Engineer: The surface our binder covers is a mostly helical stretch of a carboxymuconolactone decarboxylase-like domain-containing protein from Pseudomonadota. The binder is a 93-residue minibinder.

Target sequence: MKQENAGNADHVAAGQRELDTVYHPAHAAWLRQLKSFCPDYFSIIEEFGLGNLWQRPLLSAREKELIVFSTLITQGDAEIQIRQHVHTGLKRGMRVEEMLECVILLAVYIGVPRTLTAIHIIKSELESMQ

Starting binder: SDEDEAIAEAFEDLLDAMDEAIKEFKKAKKEFGLDEEDSDVDKLGARVSNADIDLAEDFRDYFQNILDAGGPSEEQLQFAESFFRQFFLGNPS

Here is the predicted structure of the unmutated complex.
Amino acid sequence: MKQENAGNADHVAAGQRELDTVYHPAHAAWLRQLKSFCPDYFSIIEEFGLGNLWQRPLLSAREKELIVFSTLITQGDAEIQIRQHVHTGLKRGMRVEEMLECVILLAVYIGVPRTLTAIHIIKSELESMQ
Amino acid sequence: SDEDEAIAEAFEDLLDAMDEAIKEFKKAKKEFGLDEEDSDVDKLGARVSNADIDLAEDFRDYFQNILDAGGPSEEQLQFAESFFRQFFLGNPS
């Protein structure tokens, strides 16, 4: 039986903590549905992404969120993930004003249709939290 | 010349297309409820959607100034075509 090294176990535990504490519970549950269906893909998200990359220290969690949030908006079809990252962004120290500044800046790089759609999604999600 | 006239006509067609895109942006703003200002969240959404539309109108004015100044050159037309696809249609390349 192959023994996990301490680093892999630590990354899994850190990823579990991220899902439990940073994500809205419904979003964490949505992601956890993949664990039985495609565990290798779920491990990419939980162990490598959340448990490893998000724990790297040079960029703060807020700085990482600014990058990821802008990337999701750029894709133009990531509504679910944008909504998820409104919540994780706030938990990781991103401010609503910074979300909006990302959208304004992106307009000259990715165009108005995607940024208008993004603002609609962000506004709708913030309203659901009131 | 016939080439110069064709370049100018294509550029005017682009300006018309930009006008239609701006109309669609304003329609989307209304349909998305981004013109509401009743709450702090509403005011922020209105501010950003206004910024997007203001930018689009500023770029449309920029291209109109090229036409008014006796342009466009072929290079200006090529730039306007590429910019239209990216900024107004949201089709990054």
């Amino acid at each position: 039986m192959k023994q996990e090294n301490a680093g892999n176990a630590d990354h899994v535990a850190a990823g579990q903590r991220e899902l439990d504490t940073v994500y809205h519970p419904a979003h964490a549950a949505w992601l956890r549905q993949l664990k039985s269906f495609c565990p290798d893909y779920f491990s990419i998200i939980e162990e490598f992404g959340l448990g490893n990359l998000w724990q790297r220290p040079l960029l703060s969690a807020r700085e990482k969120e600014l990058i990821v949030f802008s990337t999701l908006i750029t894709q133009g079809d990531a509504e679910i993930q944008i909504r998820q990252h409104v919540h994780t962004g706030l938990k990781r120290g991103m401010r609503v004003e910074e979300m909006l500044e990302c959208v304004i800046l992106l307009a000259v790089y990715i165009g108005v249709p995607r940024t208008l759609t993004a603002i609609h999604i962000i506004k709708s999600e913030l309203e659901s939290m009131q | 010349s016939d080439e110069d006239e064709a370049i100018a006509e294509a550029f005017e067609d682009l300006l018309d297309a930009m006008d239609e895109a701006i109309k669609e942006f304003k329609k989307a703003k209304k349909e998305f409820g981004l013109d509401e200002e009743d709450s702090d969240v509403d005011k922020l959404g209105a501010r950003v959607s206004n910024a997007d539309i203001d930018l689009a109108e500023d770029f449309r004015d920029y291209f109109q100034n090229i036409l008014d100044a006796g342009g466009p050159s072929e290079e200006q037309l090529q730039f306007a075509e590429s910019f239209f696809r990216q900024f107004f249609l949201g089709n990054p390349s």

What does that surface offer?

Analyst: The target presents nonpolar side chains, including Leu100, Ile104, Val108, Val112 and Ile119, along with charged ones such as Arg114 and Lys123. All structures and outcomes here are computed, not measured, so real binding may differ.

Engineer: Each trial edits the best binder so far, which we call the template. What does L44F do? In the binder's second helix, Leu44 rests against target Leu100.

Analyst: Predicted binding is weaker, so Leu44 stays. The variant cannot be placed reliably on the target. A rigid aromatic ring may be too bulky here, but there are no dependable contacts to confirm that.

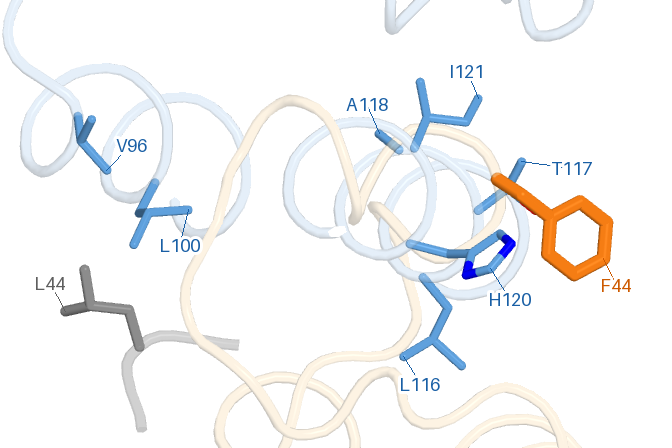
L44F is laid onto the template's pose near target Val96, Leu100 and Leu116, with the old side chain gray, the new one orange and target residues blue. The close-ups each come from a single predicted structure, whose polar contacts are dashed; some don't hold up in repeat predictions, and the text doesn't count them.

Engineer: In the same helix, Asp52 touches target Val112 and hydrogen-bonds to Thr115. How does D52I fare?

Analyst: It is predicted to bind more tightly and becomes the template. Ile52 lies against target Val103, Ile104, Ala107 and Val112, while binder Phe32 picks up target Thr117. This nonpolar patch probably suits a branched hydrocarbon better than a carboxylate, which is costly to remove from water, even with a hydrogen bond in return.

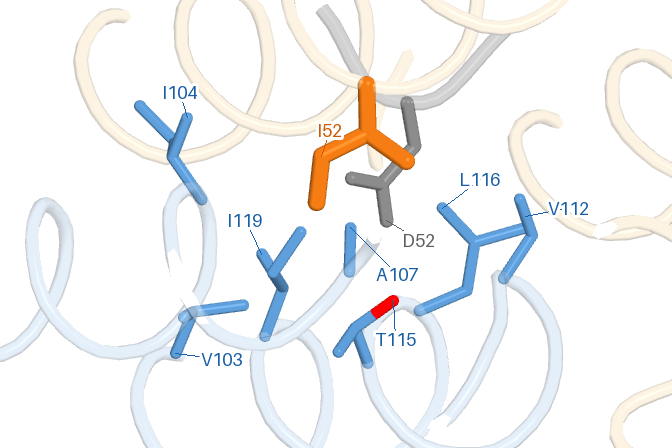
D52I is shown with target Val103, Ile104, Ala107, Val112 and Thr115.

Engineer: F32A removes a ring from the binder's first helix, where it covers target Leu116, Thr117 and His120. What follows?

Analyst: Predicted binding is about the same, and the template keeps Phe32. Alanine still touches target His120 and makes a backbone hydrogen bond to it. The ring's broader contact appears dispensable.

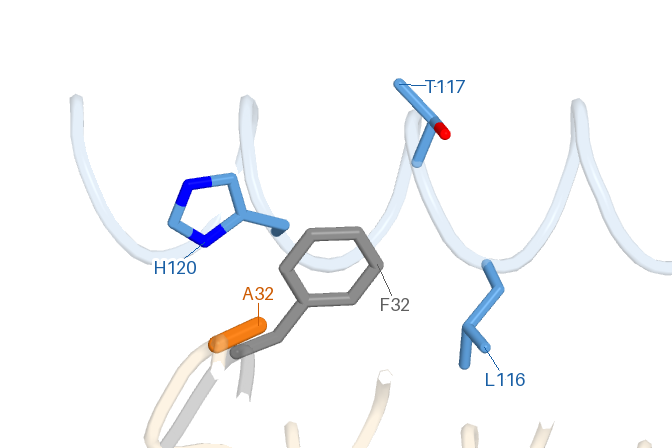
F32A is shown beside target Leu116, Thr117 and His120.

Engineer: And L34S? Leu34, in the binder loop after that helix, leans on target Ile119.

Analyst: The variant is predicted to bind more weakly and is set aside. Its position on the target is uncertain. Small, polar serine plausibly cannot replace the nonpolar contact that holds this loop down.

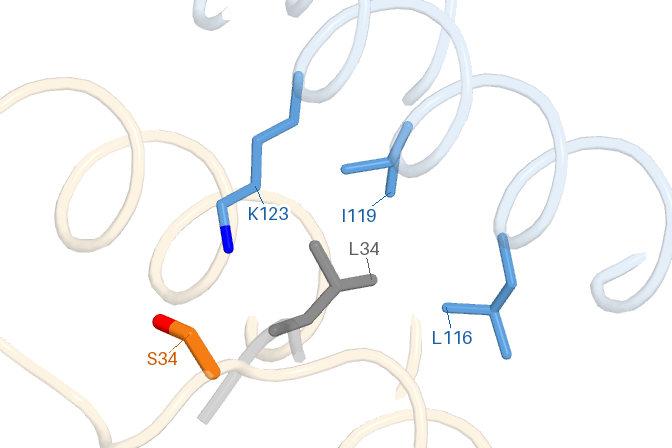
L34S is laid onto the template's pose near target Leu116, Ile119 and Lys123.

Engineer: Ser49, in the binder's second helix, only grazes target Leu116 and Ile119. What about S49A?

Analyst: Predicted binding is stronger, and the edit joins D52I in the template. Alanine grazes the same residues, so contacts don't explain the gain. It may help by favoring the helix or by removing a hydroxyl from nonpolar surroundings.

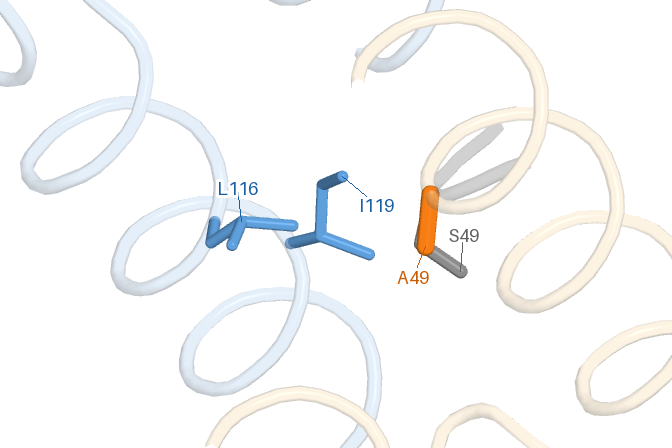
S49A is shown with target Leu116 and Ile119.

Engineer: G90Y changes the loop at the binder's end, where Gly90 lightly brushes target Ile110, Gly111, Pro113 and Arg114. What happens?

Analyst: Predicted binding is far weaker, so glycine remains. No trustworthy bound arrangement emerges. Tyrosine may not fit so near the target, or the loop may need a backbone shape that glycine adopts more easily.

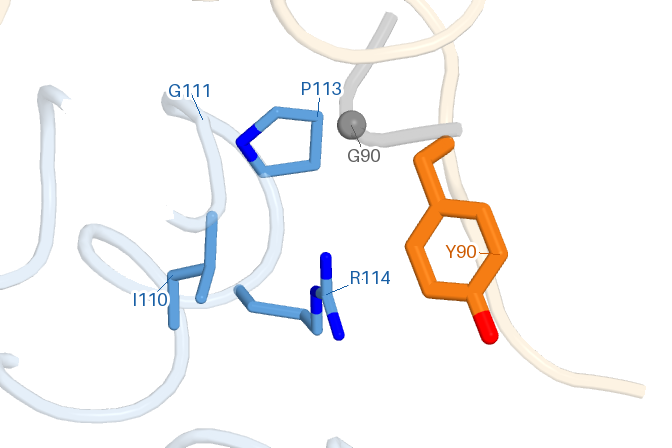
G90Y is shown with target Ile110, Gly111, Pro113 and Arg114.

Engineer: Binder Gly45 sits in the second helix, just within reach of target Leu100 and Ile119. How does G45A do?

Analyst: This variant is predicted to bind more tightly and is carried forward. Ala45 meets target Lys123, which binder Val41 no longer touches, and binder Leu44 gains target Val96. The added methyl may fill a small gap, and alanine generally steadies a helix better than glycine.

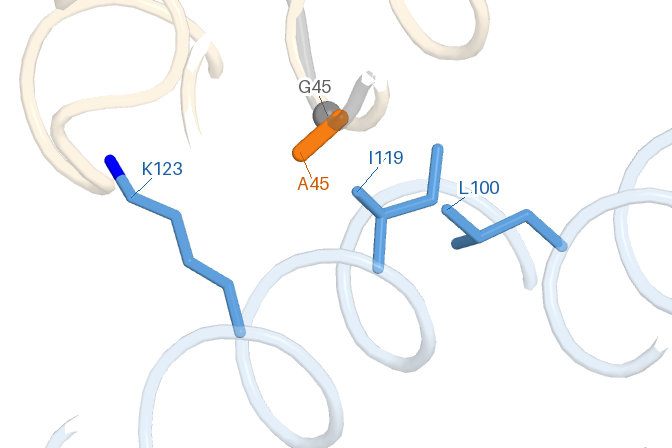
G45A is shown among target Leu100, Ile119 and Lys123.

Engineer: Phe87, in the binder's third helix, contacts target Ala107, Val108 and Val112, and its backbone hydrogen-bonds to that of Val112. What does F87A do?

Analyst: It weakens predicted binding, so Phe87 stays. Alanine keeps the backbone bond but loses the packing. Binder Leu44 also loses target Val96, and binder Gly90 its backbone bond to target Arg114. New contacts from binder Ile52 to target Ile104, and from binder Leu55 and Phe59 to target Val108, apparently cannot make up the difference.

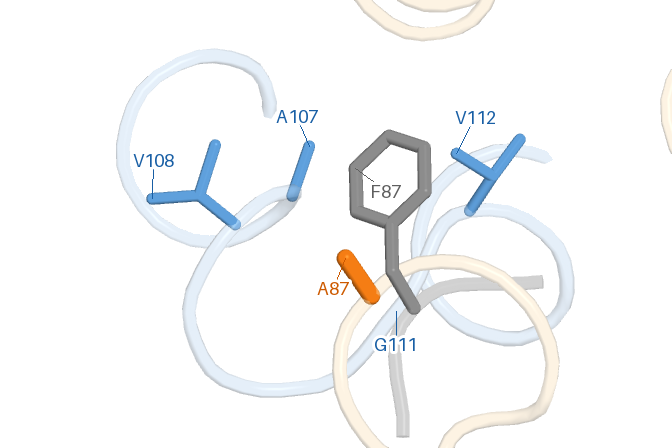
F87A is shown with target Ala107, Val108, Gly111 and Val112.

Engineer: Binder Leu44 now touches target Val96, Glu97 and Leu100. What comes of L44Q?

Analyst: There is little change in predicted binding, and the template stands. Glutamine only skims those residues, which suggests that close packing here contributes little. The trouble with phenylalanine may therefore lie in its shape more than in the loss of leucine.

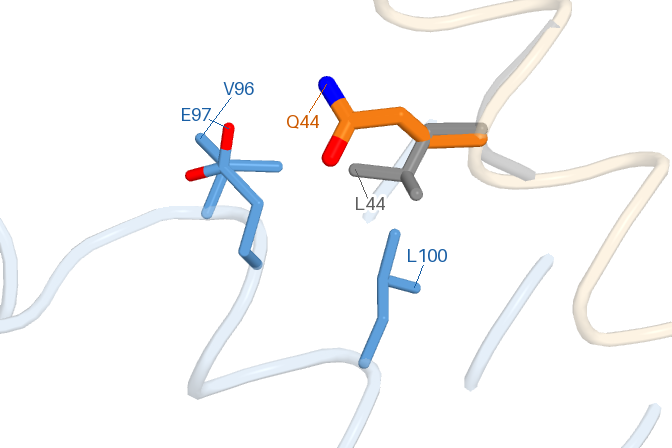
L44Q is shown beside target Val96, Glu97 and Leu100.

Engineer: What about P92A? In the template's tail, Pro92 makes only faint contact with target Arg114.

Analyst: Predicted binding holds level, and proline is retained. Alanine finds no consistent partner on the target, and binder Leu44 loses target Val96. This tail position seems peripheral to the interface.

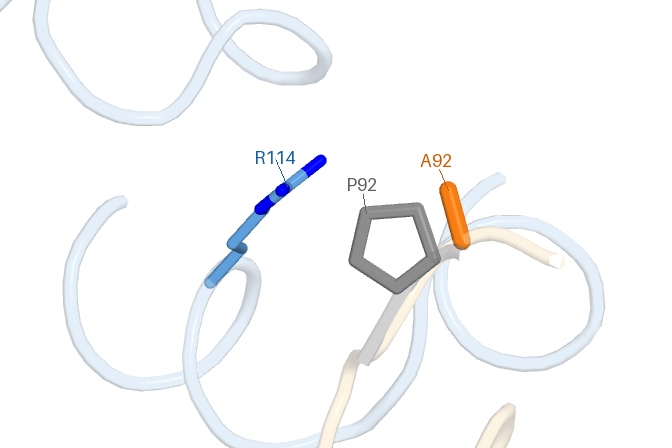
P92A is shown near target Arg114.

Engineer: F87I returns to the binder ring lying on target Ala107, Val108 and Val112. How does isoleucine compare?

Analyst: It is predicted to bind about as tightly and is not adopted. Ile87 keeps contact with target Val108 and the backbone bond to Val112. Binder Leu55 gains target Val108, while binder Gly90 loses its bond to target Arg114. A sizeable aliphatic side chain seems to cover enough surface to replace the ring.

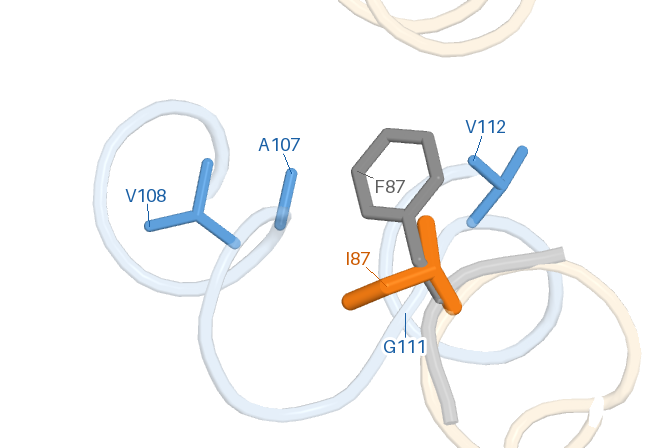
F87I is shown with target Ala107, Val108, Gly111 and Val112.

Engineer: In the binder's second helix, Val48 sits against target Leu100, Ile104 and Ile119. What is the effect of V48A?

Analyst: Predicted binding is stronger, making this the new template. Alanine reaches the same target residues, and binder Ala51 and Ile52 both gain target Ile104, though binder Leu44 loses target Leu100. The smaller side chain probably lets the helix settle closer, bringing its neighbors into contact.

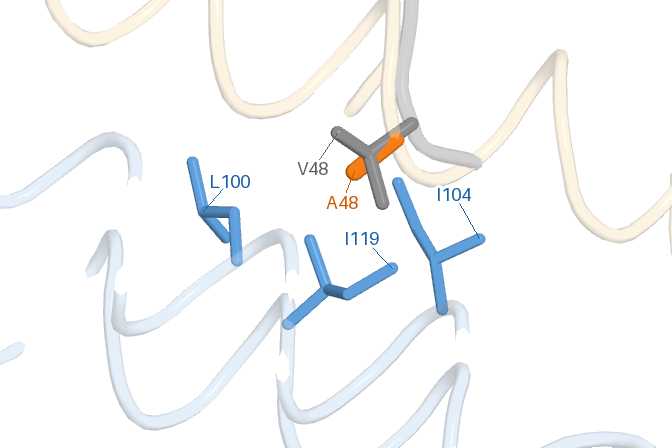
V48A is shown among target Leu100, Ile104 and Ile119.

Engineer: Q86E puts a charge in the binder's third helix, where Gln86 skims target Val108, Tyr109, Ile110 and Gly111. What results?

Analyst: Predicted binding is essentially unchanged, so Gln86 stays. Glutamate brushes only target Ile110 and Gly111. Binder Ile52 gains target Thr115, and binder Phe25 loses target Pro113. With so little contact, the charge can probably remain in water.

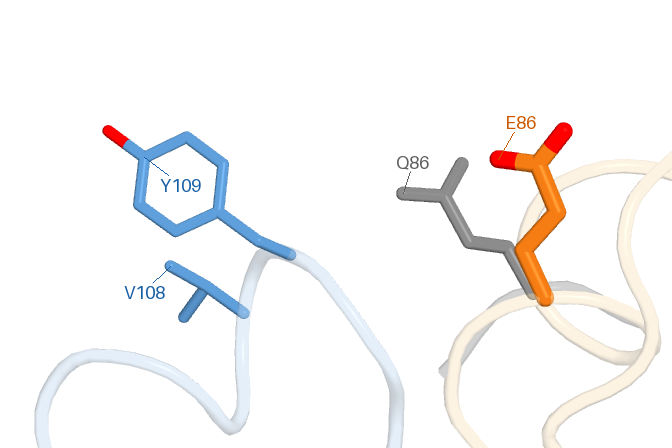
Q86E is shown beside target Val108 and Tyr109.

Engineer: And L89M? Leu89, in that same binder helix, scarcely reaches target Pro113.

Analyst: The two are predicted to bind similarly, and leucine is kept. Methionine's contact is just as slight, although binder Ile52 again gains target Thr115. Exchanging similar nonpolar side chains at the margin seems to matter little.

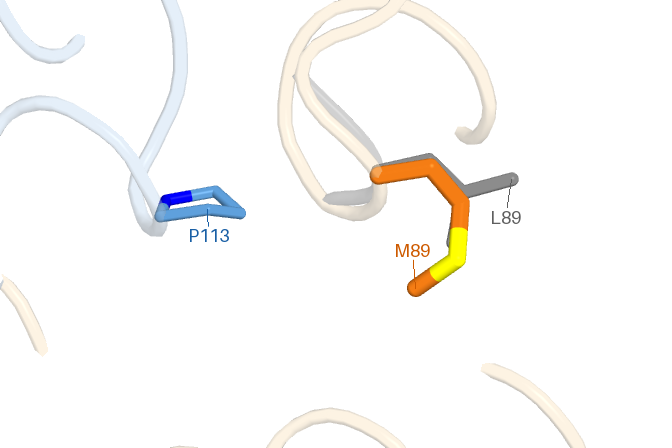
L89M is shown near target Pro113.

Engineer: Binder Gly33, in the loop after the first helix, hydrogen-bonds through its backbone to target Lys123. How does G33Y fare?

Analyst: It leaves predicted binding about where it is, and the template is unchanged. Tyrosine preserves that bond, and binder Phe32 adds a backbone bond to target His120. A backbone contact can survive a new side chain, and there is apparently room here for a large one.

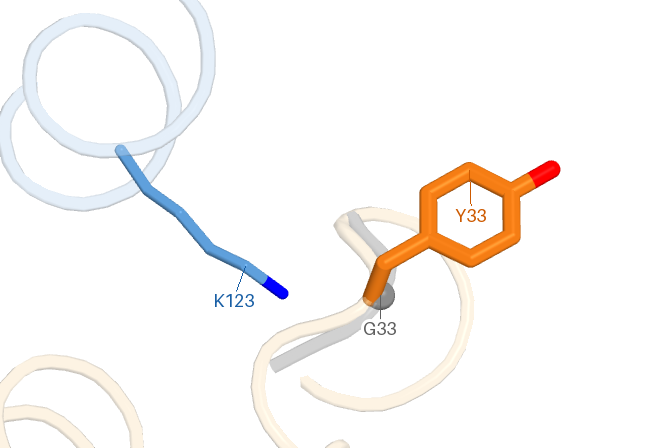
G33Y is shown with target Lys123.

Engineer: I52A shortens the binder side chain that now meets target Ile104, Ala107 and Val112. What does that do?

Analyst: The design is predicted to bind more weakly, so Ile52 remains. Alanine makes only glancing contact with target Val112 and Thr115. Taken with D52I, this suggests that the position needs enough nonpolar bulk to reach into the patch, beyond simply being uncharged.

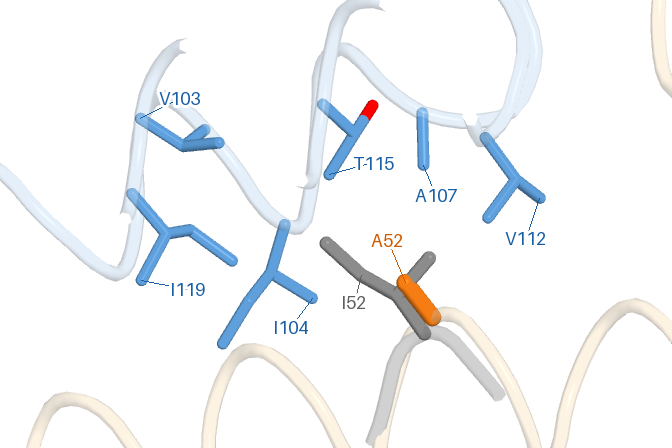
I52A is shown with target Ile104, Ala107, Val112 and Thr115.

Engineer: Binder Ala48 nestles against target Leu100, Ile104 and Ile119. What about A48E?

Analyst: Predicted binding is much weaker, and alanine stays. Glutamate touches target Leu100 and Ile119 but lies near the like-charged Glu101. Binder Ala51 loses target Ile104, and binder Leu44 loses target Val96. Extra bulk, charge repulsion and an acid in nonpolar surroundings could all contribute.

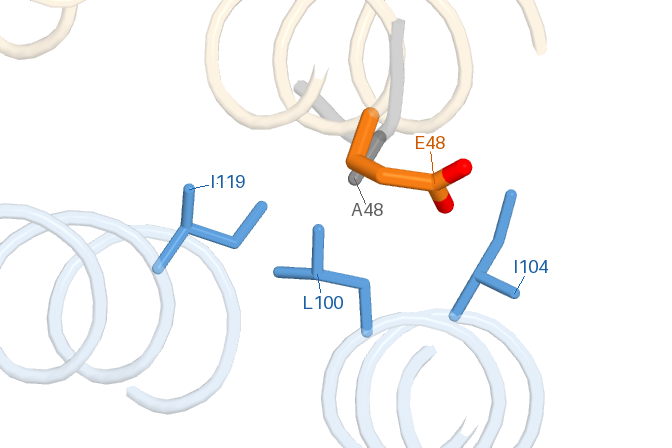
A48E is shown among target Leu100, Ile104 and Ile119.

Engineer: F87R replaces the binder ring on target Ala107, Val108 and Val112 with a long, positive side chain. How does it compare?

Analyst: Predicted binding is comparable, and the template keeps Phe87. Arginine lies along target Tyr109 and Gly111, hydrogen-bonds to the backbone of Val108 and retains the backbone bond with Val112. Binder Ile52 gains target Thr115 and Ile119, and binder Leu55 gains target Ala107. These contacts plausibly compensate for the missing ring.

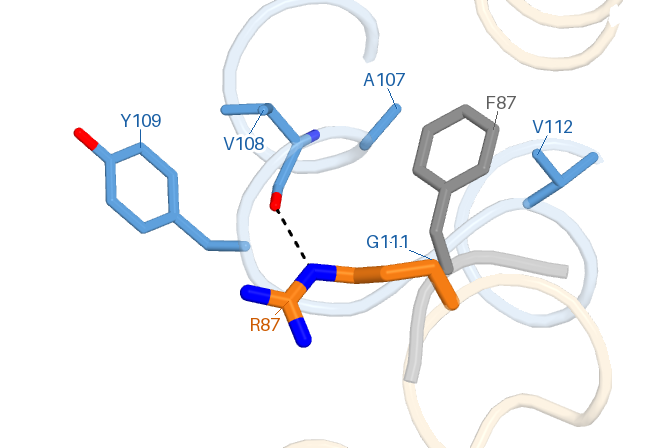
F87R is shown with target Ala107, Val108, Tyr109, Gly111 and Val112.

Engineer: Which design is best overall?

Analyst: The one carrying G45A+V48A+S49A+D52I, all in the second helix. It is predicted to bind far more tightly than the starting binder, and its interface is modelled with confidence.

Final binder: SDEDEAIAEAFEDLLDAMDEAIKEFKKAKKEFGLDEEDSDVDKLAARAANAIIDLAEDFRDYFQNILDAGGPSEEQLQFAESFFRQFFLGNPS

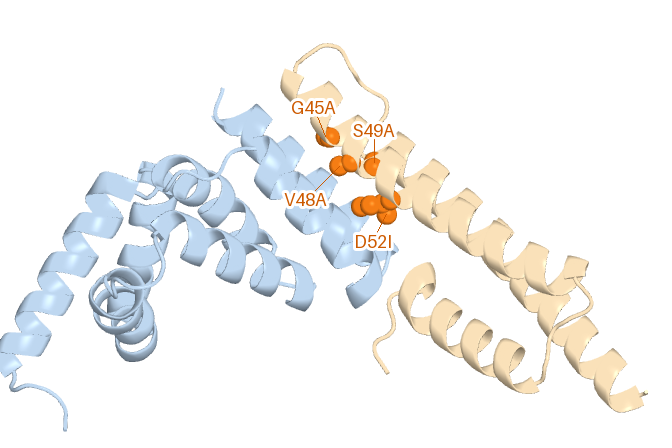
The final complex is shown with the target pale blue, the binder pale orange and the side chains that differ from the start as orange spheres.

Engineer: What does this target want from a binder?

Analyst: The predictions favor a helix that fits closely against the target's nonpolar face, around Leu100, Ile104 and Ile119. On the binder, that means alanine at positions 45, 48 and 49, with a larger nonpolar side chain, isoleucine, at 52 to reach target Ala107 and Val112.

To either side, they favor binder Leu34 against target Ile119, and a substantial side chain at binder position 87, whose backbone pairs with target Val112. Phenylalanine, isoleucine and arginine all serve there. Binder Glu36 and Asp42 form modelled salt bridges with target Lys123, though no trial tests their worth. Binder positions 32, 33, 86, 89 and 92 each tolerate the one replacement tried.

The binder edits most strongly disfavored are glutamate at 48 and tyrosine in place of Gly90. Predicted binding also suffers with phenylalanine at 44, serine at 34, or alanine at 52 or 87.